# Mutating a minibinder against ribosomal protein uL10

The target is bacterial large ribosomal subunit protein uL10.

Target sequence: MDRATKEARVDYLREALSSAESVILTGVSGLTVAEVSDLRGKLHEAGVNYKVVKNTLAKLAIRDGDMNVIADDFKGPTAIAWSDDPVAPAKILKNFQKDLEKFEIKAGFNAGNRLDLDQIKALADLPSLDELRSQLLGTIEGVTGKLLAQVNAPASNLVGVLQAKIDKDKEAA

Starting binder: MSEEEFIDYTAPSFMKMTGFDEDSARNFIAAQLSEGFDNKNAARIYKQLAEAAEDEDTRQEYLEKAKEYE

Co-folded model of the target and the binder:
């Protein structure tokens, strides 16, 4: 790959990821053509971008920004899922992992914060905007109302909201 | 055939079957060859392409390609 092509791919990734509301890193090792085609199709239907990257180029693309906190998560063959929807990548990837346990979810980045697997699972469990709007027309209960308010809040509040949901789910178990 | 030539040859089919752009398709194939390009990996990848193929002619083409490396 020549230098101009490398620079163009780094520039593309830098621009695309800088505007994303949510980003999740996945493994691609051990996925068959049929499995990755199914995943790519589900992500595409939801408007979630999915790209298999060279780790060295992806790390260059994120080095100078807030997303550098996930640079160390680019280990082994890696794909990036990203979207303007804060929850869609997490929902689809978690559901895909339920059907294919070998599928690896490495880390996420949302609202300026690195997300670990527990936080990604909590993000995936958030109701859709339509479900949240239906709940607002009826009775709002407990954590759901707090999470909706926090999703609309400044970025620094999201990690706290996800952790509170994780703690509440553990108490209810 | 070299690893690069194998990727050049198979990438269009990966793009069509997965919907990946060219860069993603090439990087995915490279990930499938992570233990190195050899006859065993080539045959395995051709069999996967055959399994994912939508039409019988394409499926048979890739099955025949896989046999060349077995």
């Amino acid at each position: 790959m020549d230098r101009a092509t490398k620079e163009a791919r780094v520039d593309y990734l830098r621009e695309a990821l800088s505007s994303a509301e949510s980003v999740i890193l996945t493994g691609v090792s051990g996925l068959t053509v049929a499995e990755v085609s199914d995943l790519r199709g589900k992500l595409h239907e939801a408007g979630v971008n999915y790209k298999v990257v060279k780790n060295t180029l992806a790390k260059l693309a994120i080095r100078d920004g807030d997303m550098n906190v996930i640079a160390d998560d680019f280990k082994g063959p890696t794909a990036i899922a990203w979207s303007d929807d804060p929850v869609a990548p997490a929902k689809i990837l978690k559901n895909f992992q339920k059907d294919l346990e070998k599928f690896e979810i490495k880390a996420g980045f949302n609202a300026g914060n690195r997300l670990d697997l527990d936080q990604i699972k909590a993000l995936a469990d958030l109701p859709s905007l339509d479900e949240l709007r239906s709940q607002l027309l009826g009775t709002i209960e407990g954590v759901t109302g707090k999470l909706l308010a926090q999703v609309n809040a400044p970025a620094s509040n999201l990690v706290g909201v996800l952790q509170a949901k994780i703690d509440k789910d553990k108490e209810a178990a | 055939m070299s690893e690069e030539e194998f990727i050049d040859y198979t990438a269009p089919s990966f793009m069509k079957m997965t919907g990946f752009d060219e860069d993603s398709a090439r990087n995915f194939i490279a990930a499938q060859l992570s233990e190195g390009f050899d006859n065993k990996n080539a045959a395995r990848i051709y069999k996967q392409l055959a399994e994912a193929a939508e039409d019988e002619d394409t499926r048979q083409e890739y099955l025949e390609k896989a046999k060349e490396y077995e």

Every structure and outcome here is a computer model's prediction, not a laboratory measurement.

## Design 1: Q32I

The binder's Q32, in helix 2, hydrogen-bonds to the backbone of target L31. Does the binder attach better after Q32I?

Result: No, it is predicted to attach far less well. The model cannot place it reliably, perhaps because isoleucine's side chain cannot form that bond. The starting binder remains the parent sequence.

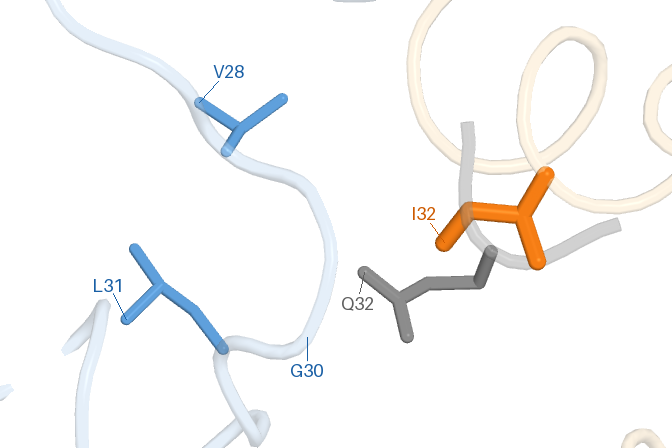
Q32I overlaid on the parent's pose near target V28, G30 and L31, with the old side chain gray, the new one orange and target residues blue. Each close-up shows one of several predicted models, with close polar atoms joined by dashes; some don't hold up in repeat predictions, and the text doesn't count them.

## Design 2: M17L + Q48Y

M17, in helix 1, touches target V33 and makes a backbone hydrogen bond to S37. Q48, in helix 3, rests against target T32 and V33 and hydrogen-bonds to the V33 backbone. Is the M17L + Q48Y variant a stronger or weaker binder than the parent sequence?

Result: Weaker, by prediction, so it is dropped. L17 preserves methionine's contacts, while Y48 keeps the packing without the hydrogen bond. Binder T18 also loses target S37, and binder Q32 its bond to target L31. The missing bonds may matter, but neither mutation is isolated.

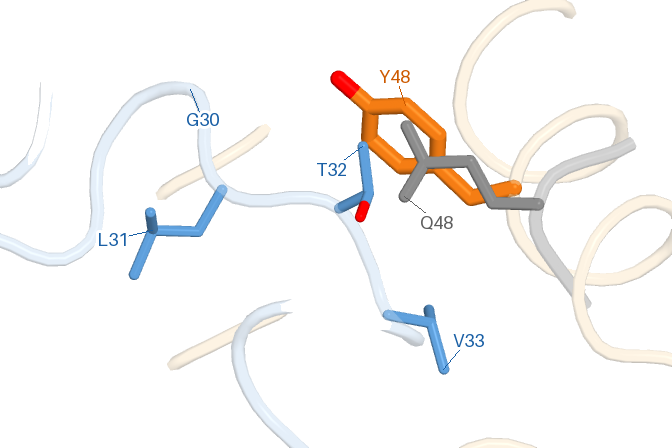
Q48Y beside target G30, L31, T32 and V33.

## Design 3: M17N + F28M + Q48E

M17 and Q48 both touch target V33, while F28, in helix 2, nestles against target V28, L31 and V36. Does M17N + F28M + Q48E gain or lose affinity?

Result: It loses much predicted affinity and is discarded. E48 retains glutamine's contacts, but N17 and binder A52 lose target V33, and M28 trades target L31 for V52. Poorer hydrophobic coverage is a plausible shared cause.

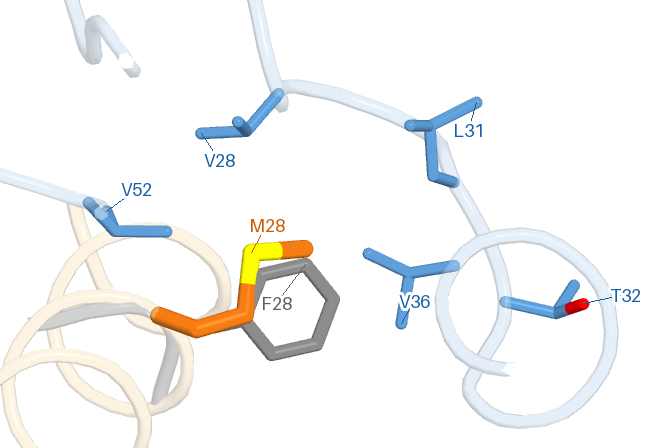
F28M among target V28, L31, T32, V36 and V52.

## Design 4: F14E + D23E

F14, in helix 1, leans on target V33. D23, in helix 2, forms salt bridges with target R9 and K51. What happens to binding with F14E + D23E?

Result: Binding is predicted to deteriorate sharply, and no dependable arrangement emerges. A charge beside hydrophobic V33 may be costly, though this design alone cannot separate the mutations. Neither is kept.

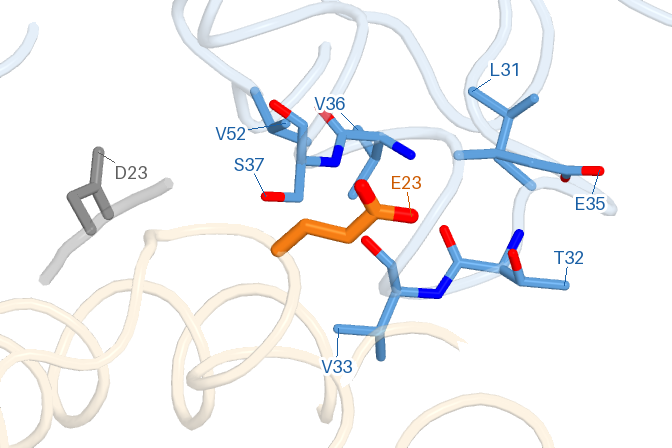
D23E in an overlay on the parent's pose, with target L31, T32, V33, E35, V36, S37 and V52.

## Design 5: F14A + D23E

Again, F14 starts against target V33 and D23 pairs with target R9 and K51. Could F14A + D23E boost binding?

Result: Yes, predicted binding improves, and this becomes the parent sequence. E23 keeps the salt bridges, A14 has no lasting target contact, and binder F28 now reaches V33. Since D23E appears in both designs, the previous loss points to glutamate at 14. The aromatic ring there seems dispensable.

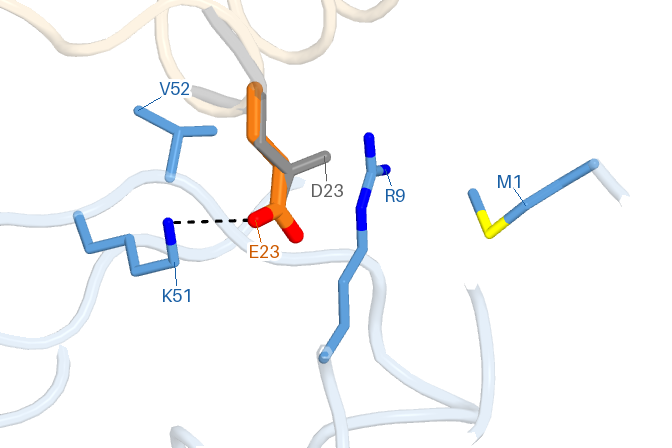
D23E with target M1, R9, K51 and V52.

## Design 6: A31R

A31, in helix 2, sits against target P77. Does A31R make the binder weaker?

Result: Yes, much weaker in the model, which finds no trustworthy binding position. Long, charged arginine probably fits badly where a methyl group meets the proline ring. A31 stays.

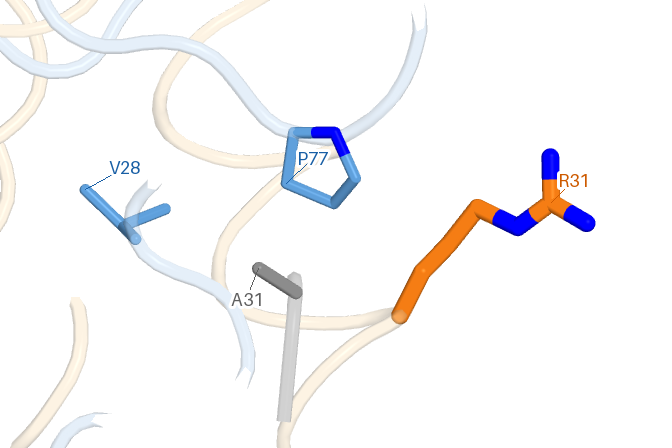
A31R superimposed on the parent's pose, near target V28 and P77.

## Design 7: Q48L

Q48 contacts target T32 and V33 and bonds to the latter's backbone. Does the binder attach better after Q48L?

Result: No, predicted attachment is far poorer, with no clear docking. Leucine is similar in size but lacks the amide, suggesting that hydrophobic contact cannot replace the hydrogen bond. Q48 stays.

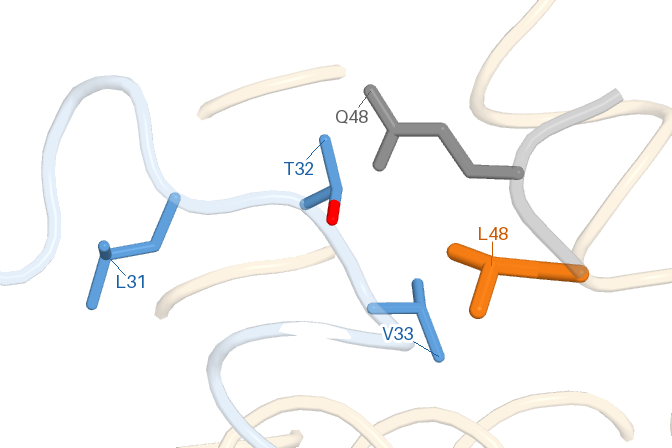
Q48L laid onto the parent's pose beside target L31, T32 and V33.

## Design 8: E61F

E61, in helix 4, has no persistent contact with the target. Is the E61F variant a stronger or weaker binder?

Result: Stronger, by prediction, and E61F joins the parent sequence. F61 makes no lasting contact either, so the interface does not explain the gain.

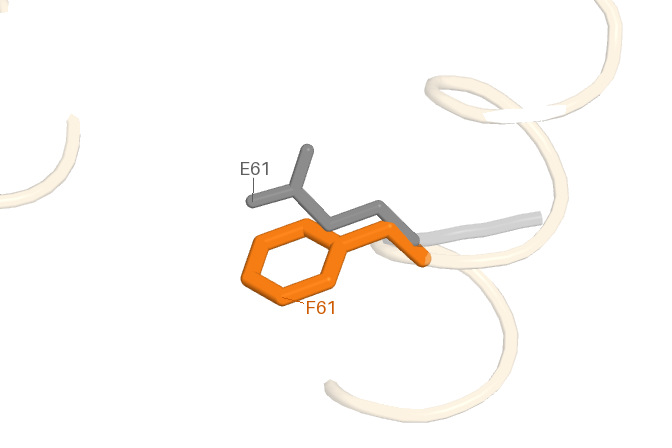
E61F, with no target residue close enough to draw.

## Design 9: G19Y + D21W + N27Q

In the loop after helix 1, G19 makes a backbone hydrogen bond to target R40, and D21 a salt bridge to target K51. N27, in helix 2, touches target V52 and bonds to its backbone. Does G19Y + D21W + N27Q gain or lose affinity?

Result: Predicted affinity falls steeply, and the binder's placement becomes uncertain. Tyrosine may strain the loop, tryptophan cannot form a salt bridge, and glutamine may overreach. Their shares are unknown, and all are dropped.

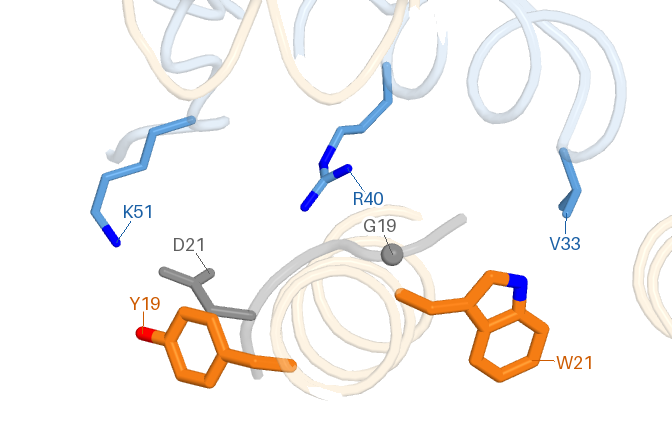
D21W and G19Y overlaid on the parent's pose with target V33, R40 and K51.

## Design 10: A52E

A52, in helix 3, lies against target V33 and A34. What happens to binding with A52E?

Result: Modelled binding deteriorates greatly, so A52 stays. E52 touches the same residues, but presumably pays for holding a charge against nonpolar side chains.

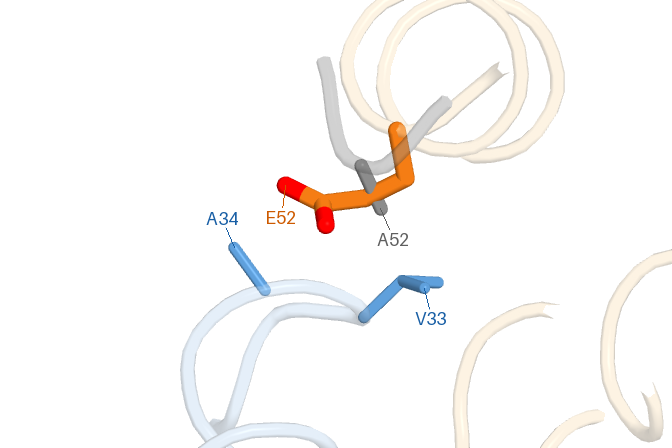
A52E beside target V33 and A34.

## Design 11: Q48A

Q48 offers target T32 and V33 both packing and a hydrogen bond to the V33 backbone. Could Q48A boost binding?

Result: No, predicted binding declines, and Q48 is retained. A48 only grazes V33, and a new bond from binder Q32 to the target's G30 backbone apparently cannot compensate. Leucine fares worse still, so shape may matter alongside hydrogen bonding.

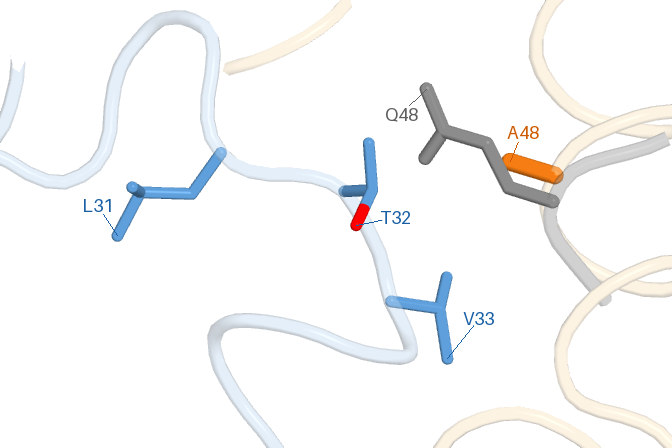
Q48A near target L31, T32 and V33.

## Design 12: L49Y + E54D

L49, in helix 3, touches target V33, while loop residue E54 has no regular target contact. Does L49Y + E54D make the binder weaker?

Result: No, predicted binding is about unchanged, and the parent sequence stands. Y49 still meets V33, and D54 stays clear. Binder T18 shifts from target S37 to V36 and R40, while binder M17 loses target V33 and binder F28 loses target L31. These changes may roughly cancel.

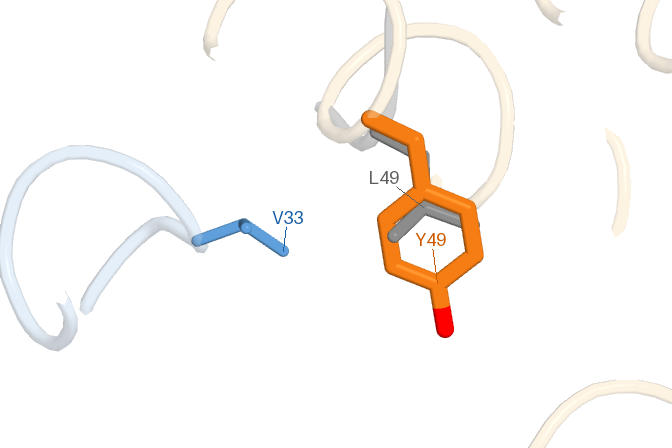
L49Y next to target V33.

## Design 13: A31D + Q48F + A52R

A31 meets target P77, Q48 engages target T32 and V33, and A52 rests on target V33 and A34. Does the binder attach better after A31D + Q48F + A52R?

Result: No, it is expected to attach far less well, and no convincing complex forms. Charges replace both alanines and the amide at 48 disappears, so any of these could be responsible. None is kept.

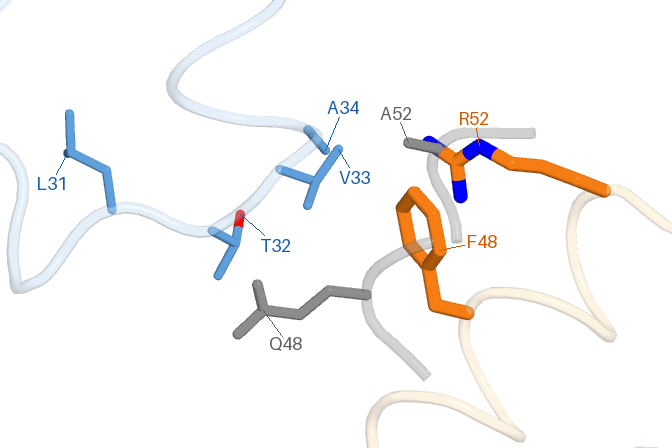
Q48F and A52R superimposed on the parent's pose with target L31, T32, V33 and A34.

## Design 14: F28L

F28 fits among target V28, L31, V33 and V36. Is the F28L variant a stronger or weaker binder?

Result: Far weaker in the prediction, with no settled binding mode. Leucine, perhaps like methionine earlier, seems unable to cover this hydrophobic patch as the broad ring does. F28 stays.

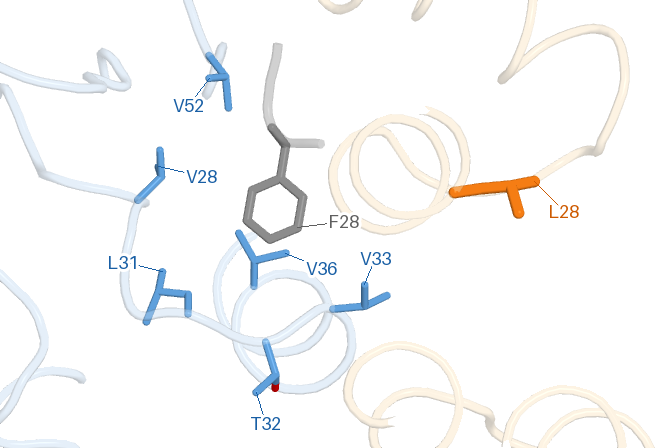
F28L laid onto the parent's pose among target V28, L31, T32, V33, V36 and V52.

## Design 15: S2T + E23D + Y46F

E23 forms salt bridges with target R9 and K51. Neither S2, near the N-terminus, nor Y46, in helix 3, steadily touches the target. Does S2T + E23D + Y46F gain or lose affinity?

Result: It gains predicted affinity, and all three mutations are kept. The restored D23 makes the same salt bridges, and T2 and F46 remain outside the interface. The contacts neither explain the gain nor single out a mutation.

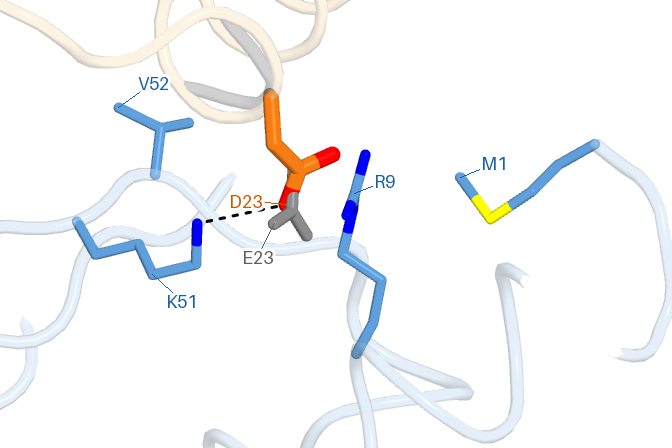
E23D with target M1, R9, K51 and V52.

## The resulting binder

Design 15 is the best overall. It differs from the start by S2T + F14A + Y46F + E61F and is predicted to bind far better, with a well-defined interface.

Final binder: MTEEEFIDYTAPSAMKMTGFDEDSARNFIAAQLSEGFDNKNAARIFKQLAEAAEDEDTRQFYLEKAKEYE

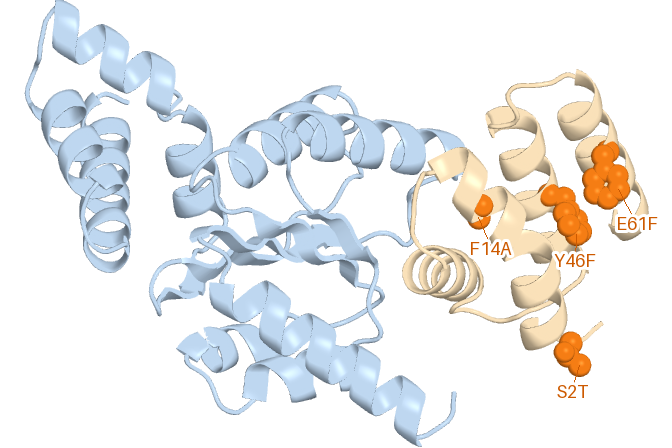
The final complex, with the target pale blue, the binder pale orange and side chains that differ from the start as orange spheres.

## What the target wants

The predictions favor hydrophobic cover for the target's V28, L31, V33 and V36, centered on binder F28, with M17 and L49 flanking V33. Binder F20, never mutated here, extends that cover across target V36, R40, Y50 and V52.

They also favor polar groups that reach the target's backbone: binder Q48 to V33, Q32 to V28 (L31 at the start), and S24 and N27 to V52. The binder's own backbone at M17 and G19 bonds to target S37 and R40. Acidic binder residues at 21 and 23 complement target K51 and R9, with either aspartate or glutamate serving at 23.

Small alanines suit binder positions 31 and 52 and are enough at 14. The models disfavor glutamate at 14 or 52, arginine at 31, a smaller side chain at 28, and nonpolar replacements for Q32 or Q48.